# Side-chain recognition between a nanobody and dihydroneopterin aldolase

The target was 7,8-dihydroneopterin aldolase, an enzyme of folate biosynthesis, from a bacterium of the FCB group.

Target sequence: MTDRLRLMNLVFHAYHGLLPEEERLGQRFEVDVELLLDLAAAGRADEPQLTVDYTDALALVEQIVTQRRFGLVEALAEALAEGIRQRFSTLEGVIIRVRKPNPPVATTFDGLEVEIERRWAPS

Starting nanobody: EVQLVESGGGLVQPGGSLRLSCAASDYISRFLAMGWYRQAPGKGREFVAAILRSGFPDYADSVKGRFTISRDNSKNTVYLQMNSLRAEDTAVYYCAAAEGLFTRYKYWGQGTQVTVSS

Co-folded model of the target and the binder:
């Protein structure tokens, strides 16, 4: 099992979605990011260069979620995963979760969540 | 007060290239993000590209593969290389900067006109 660094429940008001009211009014989006990497070396040595700067991941997520617009939450999740891959080429992978807790549909439920996992070879 | 000054706009034929520059009156390393937005006549301002302090570039889908954002911290300048230009790219291009996490793009330049016409 790979160690993980989690960014838990980043909350945004954003305008992703296929419906006109989603584009016009926006809604709450919740994002989780799990960075899959070996944390042992950084933890044992207390050396910042042996881990990732999670503030860069925060900035990247904010940029994509708030400045881009996607029709599908699946597409937003893919863009987030690709951005993480490009910025942190040494990760073993990433898990992205994107939630719409209050989508504008007639059905009453606790919202929807897309979860994707992408693993790649170290470069 | 931070001032951003764009340059490099002009008239170009479809398929041509231009390079925009944005010179800042302060160190660009202080900004979490710098980027380019554009506004065509009668339309709202739209995101084009941004580069984060970390070096991460982000692009609108409409320009990905054709435009490249870069920066030179020693010259306090951000660049937008625009290749394979199309009529739809005609707009005033604005440079913008954001100071920190969870802040808006707060500083804006005056804009430089890019016109793509036969």

The site was largely helical. One stretch of the target, from Asp56 to Gln67, mixed nonpolar residues (Leu58, Ala59, Leu60, Ile64) with polar ones (Glu62, Gln63), and was flanked by Arg68 in a loop and by Gly83 and Arg87 in another helix. The 118-residue nanobody met this surface with its three binding loops, CDR1 to CDR3, and part of its framework. Numbering is sequential along each chain and follows no antibody scheme.

All structures and binding changes here were computed from modelled interfaces, not measured. Each trial mutated the best design so far and was compared with it.

## 1. Binder Leu52 and Asp58

Changing leucine 52 to phenylalanine and aspartate 58 to glutamate, both in CDR2, made predicted binding much weaker. Leu52 had rested against the target's Ala59, Leu60 and Gln63, while Asp58 hydrogen-bonded to target Gln63 and formed a salt bridge with Arg68. The variant could not be placed reliably. Both replacements were larger and may have crowded the interface, but their effects were not separated.

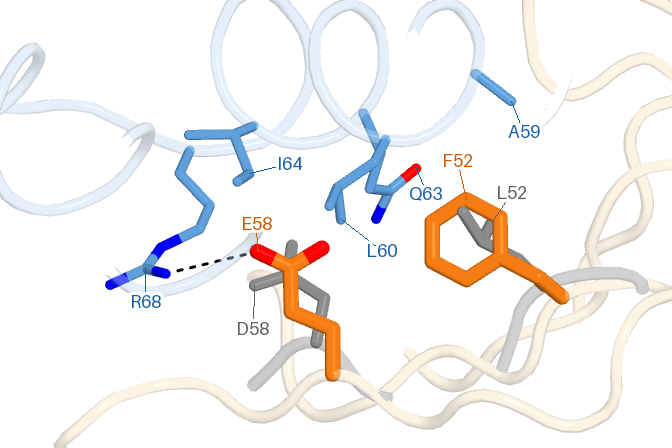
Leucine 52 to phenylalanine and aspartate 58 to glutamate near target Leu60, Gln63 and Arg68, with old side chains gray, new ones orange and target residues blue. Each close-up shows one of several predicted models, with close polar atoms joined by dashes; the text follows the consensus of the predictions, so the two can differ.

## 2. Binder Leu52

Leucine 52 to proline ranked far lower, and no dependable binding geometry emerged. Proline lacks leucine's reach and restricts the backbone, so it probably gave up the packing on target Ala59, Leu60 and Gln63, distorted CDR2, or both.

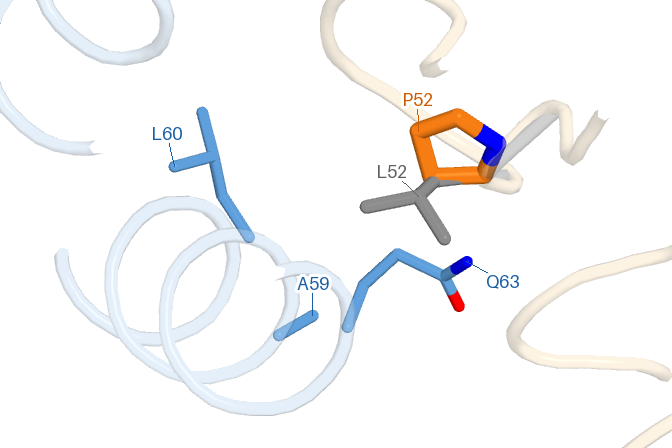
Leucine 52 to proline, overlaid on the earlier pose beside target Ala59, Leu60 and Gln63.

## 3. Binder Phe56 and Tyr105

With phenylalanine 56 to threonine in CDR2 and tyrosine 105 to serine in CDR3, computed binding went down. Phe56 had lain against the target's Leu60, Ile64, Gly83 and Arg87; Tyr105 had hydrogen-bonded to target Gln63 and leaned on Gln67. The new arrangement was uncertain, and losing either ring could have mattered.

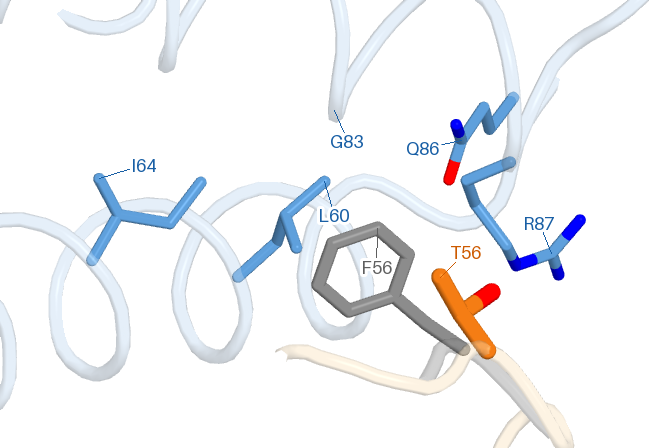
Phenylalanine 56 to threonine beside target Leu60, Ile64, Gly83 and Arg87.

## 4. Binder Leu52 and Ser54

Pairing leucine 52 to proline with serine 54 to aspartate gave a far poorer predicted binder, with no settled orientation. Ser54 of CDR2 had touched the target's Asp56 and Arg87, so an acid there would face both a like and an opposite charge. Proline alone had already brought a large drop, leaving the aspartate's effect unknown.

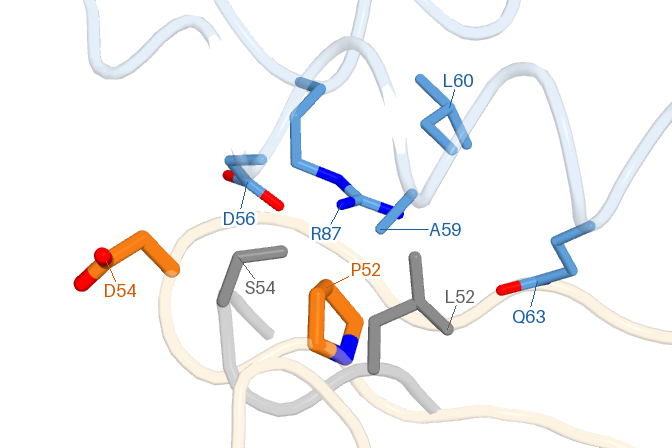
Leucine 52 to proline and serine 54 to aspartate near target Asp56, Ala59, Leu60 and Arg87.

## 5. Binder Phe56

Phenylalanine 56 to asparagine was far inferior by the score, and the complex could not be modelled with confidence. A small polar amide is ill suited to covering the target's Leu60 and Ile64 or lying along Arg87. Together with the threonine variant, this suggested that the patch favored a broad nonpolar side chain.

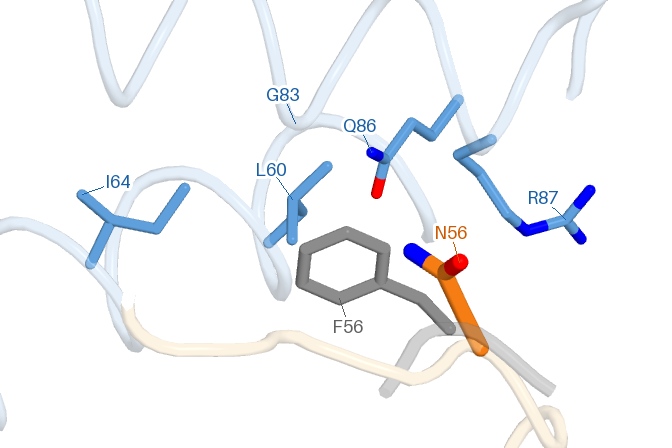
Phenylalanine 56 to asparagine beside target Leu60, Ile64, Gly83 and Arg87.

## 6. Binder Tyr105

Predicted binding was weaker after tyrosine 105 was changed to aspartate. Where the tyrosine had reached the target's Gln63 and Gln67, the aspartate made no lasting contact. A short, charged side chain favors water, and it may have left this part of the helix uncovered.

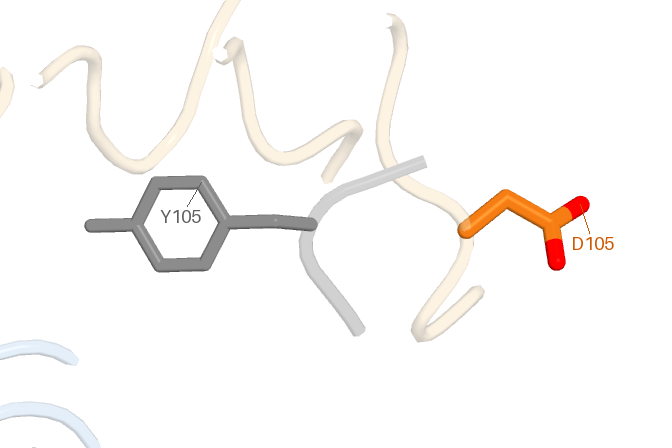
Tyrosine 105 to aspartate, with the old binder overlaid on the new pose and no target residue near enough to draw.

## 7. Binder Leu52 and Tyr105

The combination of leucine 52 to isoleucine and tyrosine 105 to threonine ranked much lower, with no trustworthy placement. Isoleucine kept leucine's size but branched closer to the backbone, perhaps fitting less well against target Ala59 and Leu60. Threonine was probably too short to replace tyrosine at target Gln63 and Gln67. Either could have been responsible.

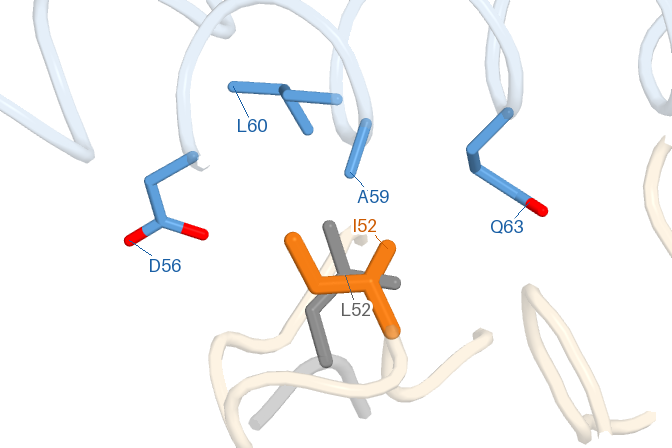
Leucine 52 to isoleucine beside target Ala59, Leu60 and Gln63.

## 8. Binder Ala50 and Leu52

Computed binding went down sharply with alanine 50 to proline and leucine 52 to tyrosine. Ala50 of CDR2 had only grazed the target's Gln63, next to where Leu52 packed. The variant's position was unresolved; proline may have disturbed the strand entering the loop, or tyrosine may have been too bulky.

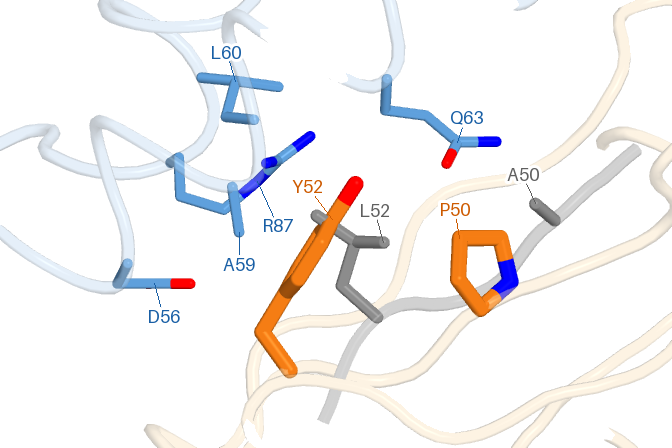
Alanine 50 to proline and leucine 52 to tyrosine near target Ala59, Leu60 and Gln63.

## 9. Binder Phe102 and Tyr105

Phenylalanine 102 to tyrosine plus tyrosine 105 to aspartate, both in CDR3, proved far inferior by the score. Phe102 had packed against the target's Phe12 and Glu62, and its backbone hydrogen-bonded to Glu62. No reliable complex was obtained. Aspartate 105 alone had cost less, hinting that the added hydroxyl at 102 was also unwelcome in this combination.

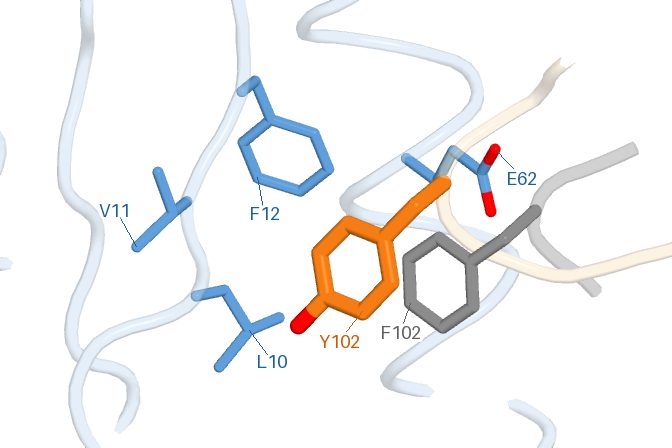
Phenylalanine 102 to tyrosine beside target Val11, Phe12 and Glu62.

## 10. Binder Phe102 and Arg104

Phenylalanine 102 to glycine with arginine 104 to aspartate, both in CDR3, gave a better predicted binder. Gly102 lost the ring's packing on target Phe12 and Glu62 but kept the backbone hydrogen bond to Glu62. Neither residue at 104 held a stable contact with the target, so the contacts did not explain the gain. Glycine may have relaxed the loop, or the charge reversal may have acted indirectly. Both mutations were carried forward, with the credit undivided.

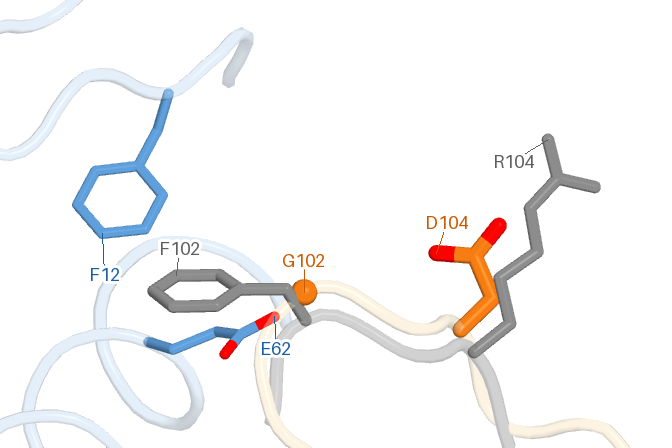
Phenylalanine 102 to glycine and arginine 104 to aspartate, with target Phe12 and Glu62.

## 11. Binder Ala98

Alanine 98 to lysine, in CDR3, made predicted binding stronger. The alanine had no persistent contact with the target, whereas the long, positive lysine formed a salt bridge with target Glu62. That pairing plausibly outweighed the loss of a hydrogen bond seen in the preceding design, between binder Ser54 and target Arg87. Lys98 joined Gly102 and Asp104 in the best design so far.

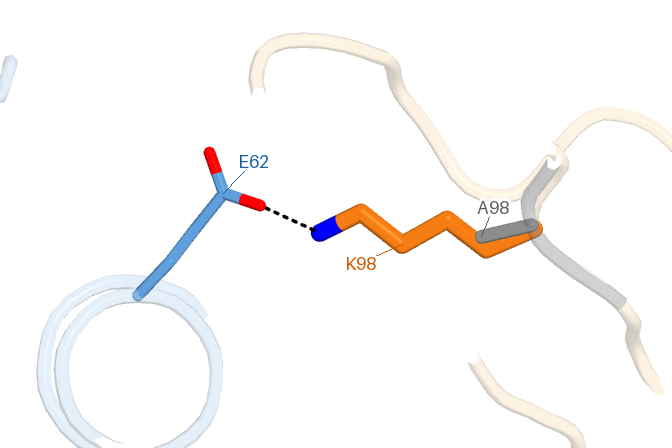
Alanine 98 to lysine beside target Glu62.

## 12. Binder Leu32 and Ala50

A variant carrying leucine 32 to valine and alanine 50 to arginine ranked far lower and had no well-defined placement. Shortening Leu32 in CDR1 may have withdrawn its contact with target Ala59. Alternatively, arginine may have found too little room where Ala50 had brushed target Gln63.

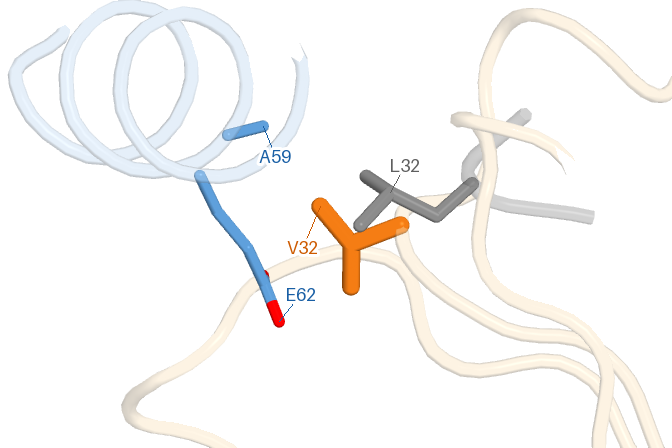
Leucine 32 to valine beside target Ala59 and Glu62.

## 13. Binder Asp58

When aspartate 58 became phenylalanine, computed binding went down steeply. The ring packed against the target's Leu60, Gln63 and Ile64, but the salt bridge to target Arg68 disappeared, and binder Leu52 lost its contact with Gln63. The new nonpolar contact apparently could not repay the loss of a charge pair and the disturbance to a neighbor.

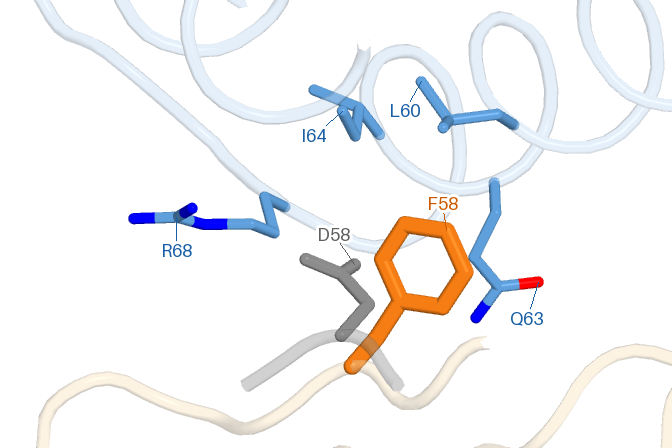
Aspartate 58 to phenylalanine among target Leu60, Gln63, Ile64 and Arg68.

## 14. Binder Tyr105

Tyrosine 105 to leucine left predicted binding essentially unchanged. Leucine lost the hydrogen bond to target Gln63 and only skimmed Gln67, so that bond appeared dispensable here. The contrast with aspartate suggested that uncharged bulk mattered more, although the two were tried in different backgrounds. Tyr105 was retained.

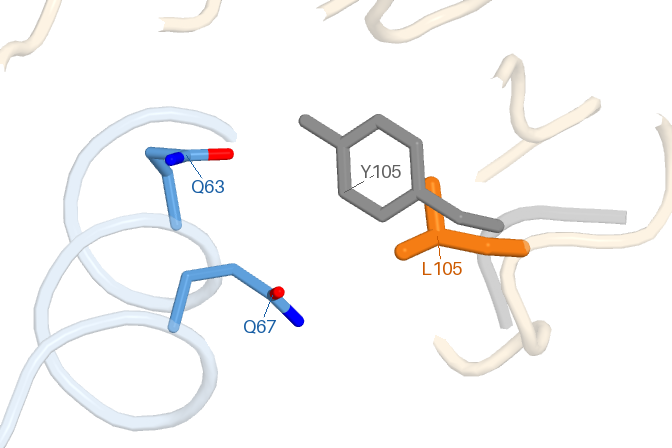
Tyrosine 105 to leucine beside target Gln63 and Gln67.

## 15. Binder Ala33 and Gly102

Alanine 33 to serine with glycine 102 to phenylalanine produced a much poorer predicted binder, whose orientation was uncertain. Ala33 of CDR1 had lightly touched target Gln63, and Gly102 had bonded to target Glu62 through its backbone. The restored ring might have competed with binder Lys98 for space near Glu62, but the serine could equally have been the cause.

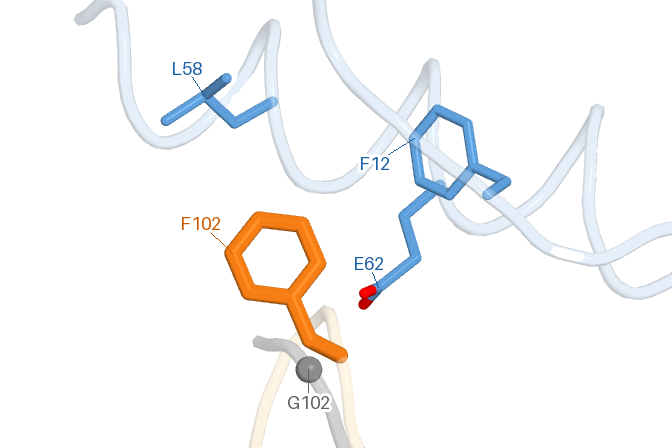
Glycine 102 to phenylalanine, overlaid on the earlier pose near target Phe12, Leu58 and Glu62.

## 16. Binder Gly102 and Tyr105

Predicted binding was far weaker with glycine 102 to proline and tyrosine 105 to phenylalanine, and no convincing complex emerged. Proline has no backbone NH to donate to target Glu62, while phenylalanine lacks the hydroxyl for bonding to target Gln63. Since leucine had been tolerated at 105, proline was the likelier cause, though it was not tested alone.

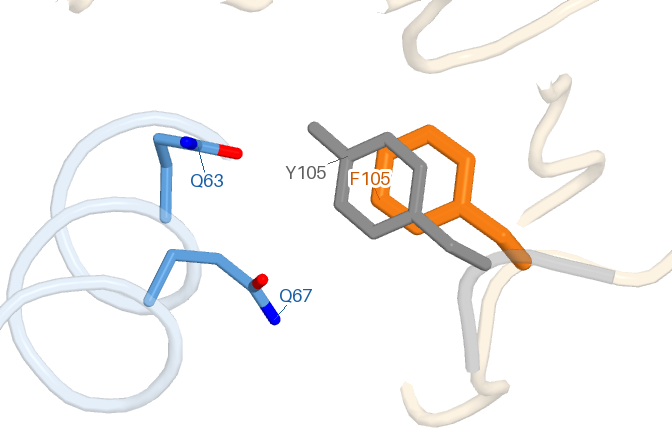
Tyrosine 105 to phenylalanine beside target Gln63 and Gln67.

## 17. Binder Leu101

Leucine 101 to lysine, in CDR3, was inferior by the score. The leucine had covered the target's Leu58 and Ala59; the lysine made only glancing contact with target Glu62, and binder Leu32 lost its hold on Ala59. Unlike the lysine at 98, this one gave up nonpolar packing without gaining a salt bridge, which probably explained the decline.

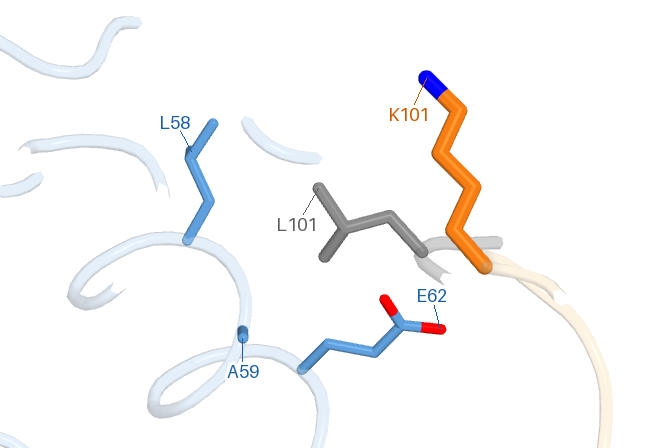
Leucine 101 to lysine near target Leu58, Ala59 and Glu62.

## The resulting design

The best design overall came from trial 11 and carried alanine 98 to lysine, phenylalanine 102 to glycine and arginine 104 to aspartate. It ranked far higher than the starting nanobody, and its interface was predicted with moderate confidence.

Final sequence: EVQLVESGGGLVQPGGSLRLSCAASDYISRFLAMGWYRQAPGKGREFVAAILRSGFPDYADSVKGRFTISRDNSKNTVYLQMNSLRAEDTAVYYCAAKEGLGTDYKYWGQGTQVTVSS

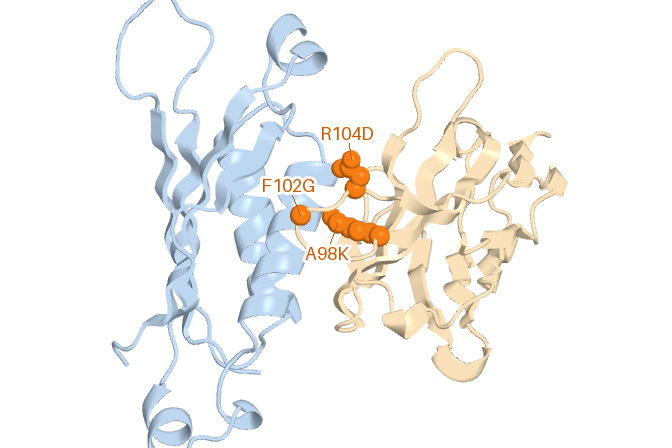
The whole final complex, with the target pale blue, the binder pale orange and the side chains that differ from the start as orange spheres.

## What the predictions favored for this target

The predictions favored nonpolar cover for the target's Leu58, Ala59 and Leu60, supplied by binder leucines 32, 52 and 101, and a broad ring at binder position 56 against target Leu60, Gly83 and Arg87. Every variant replacing Leu52 ranked far lower, though only proline was tested alone.

Around this core, they favored complementary charges: binder Asp58 facing target Arg68, and binder Lys98 facing target Glu62. The framework added Asp61 and Phe47 at target Arg68 and Tyr37 at target Gln67, none of which was varied. In CDR3, Gly102, with its backbone bond to target Glu62, was favored as a pair with Asp104, and position 105 accepted tyrosine or leucine.

The choices to avoid were proline at binder position 52 and probably 102, a small polar residue at 56, phenylalanine at 58, lysine at 101 and aspartate at 105. In these models, a new charge helped where it reached a partner without displacing nonpolar packing.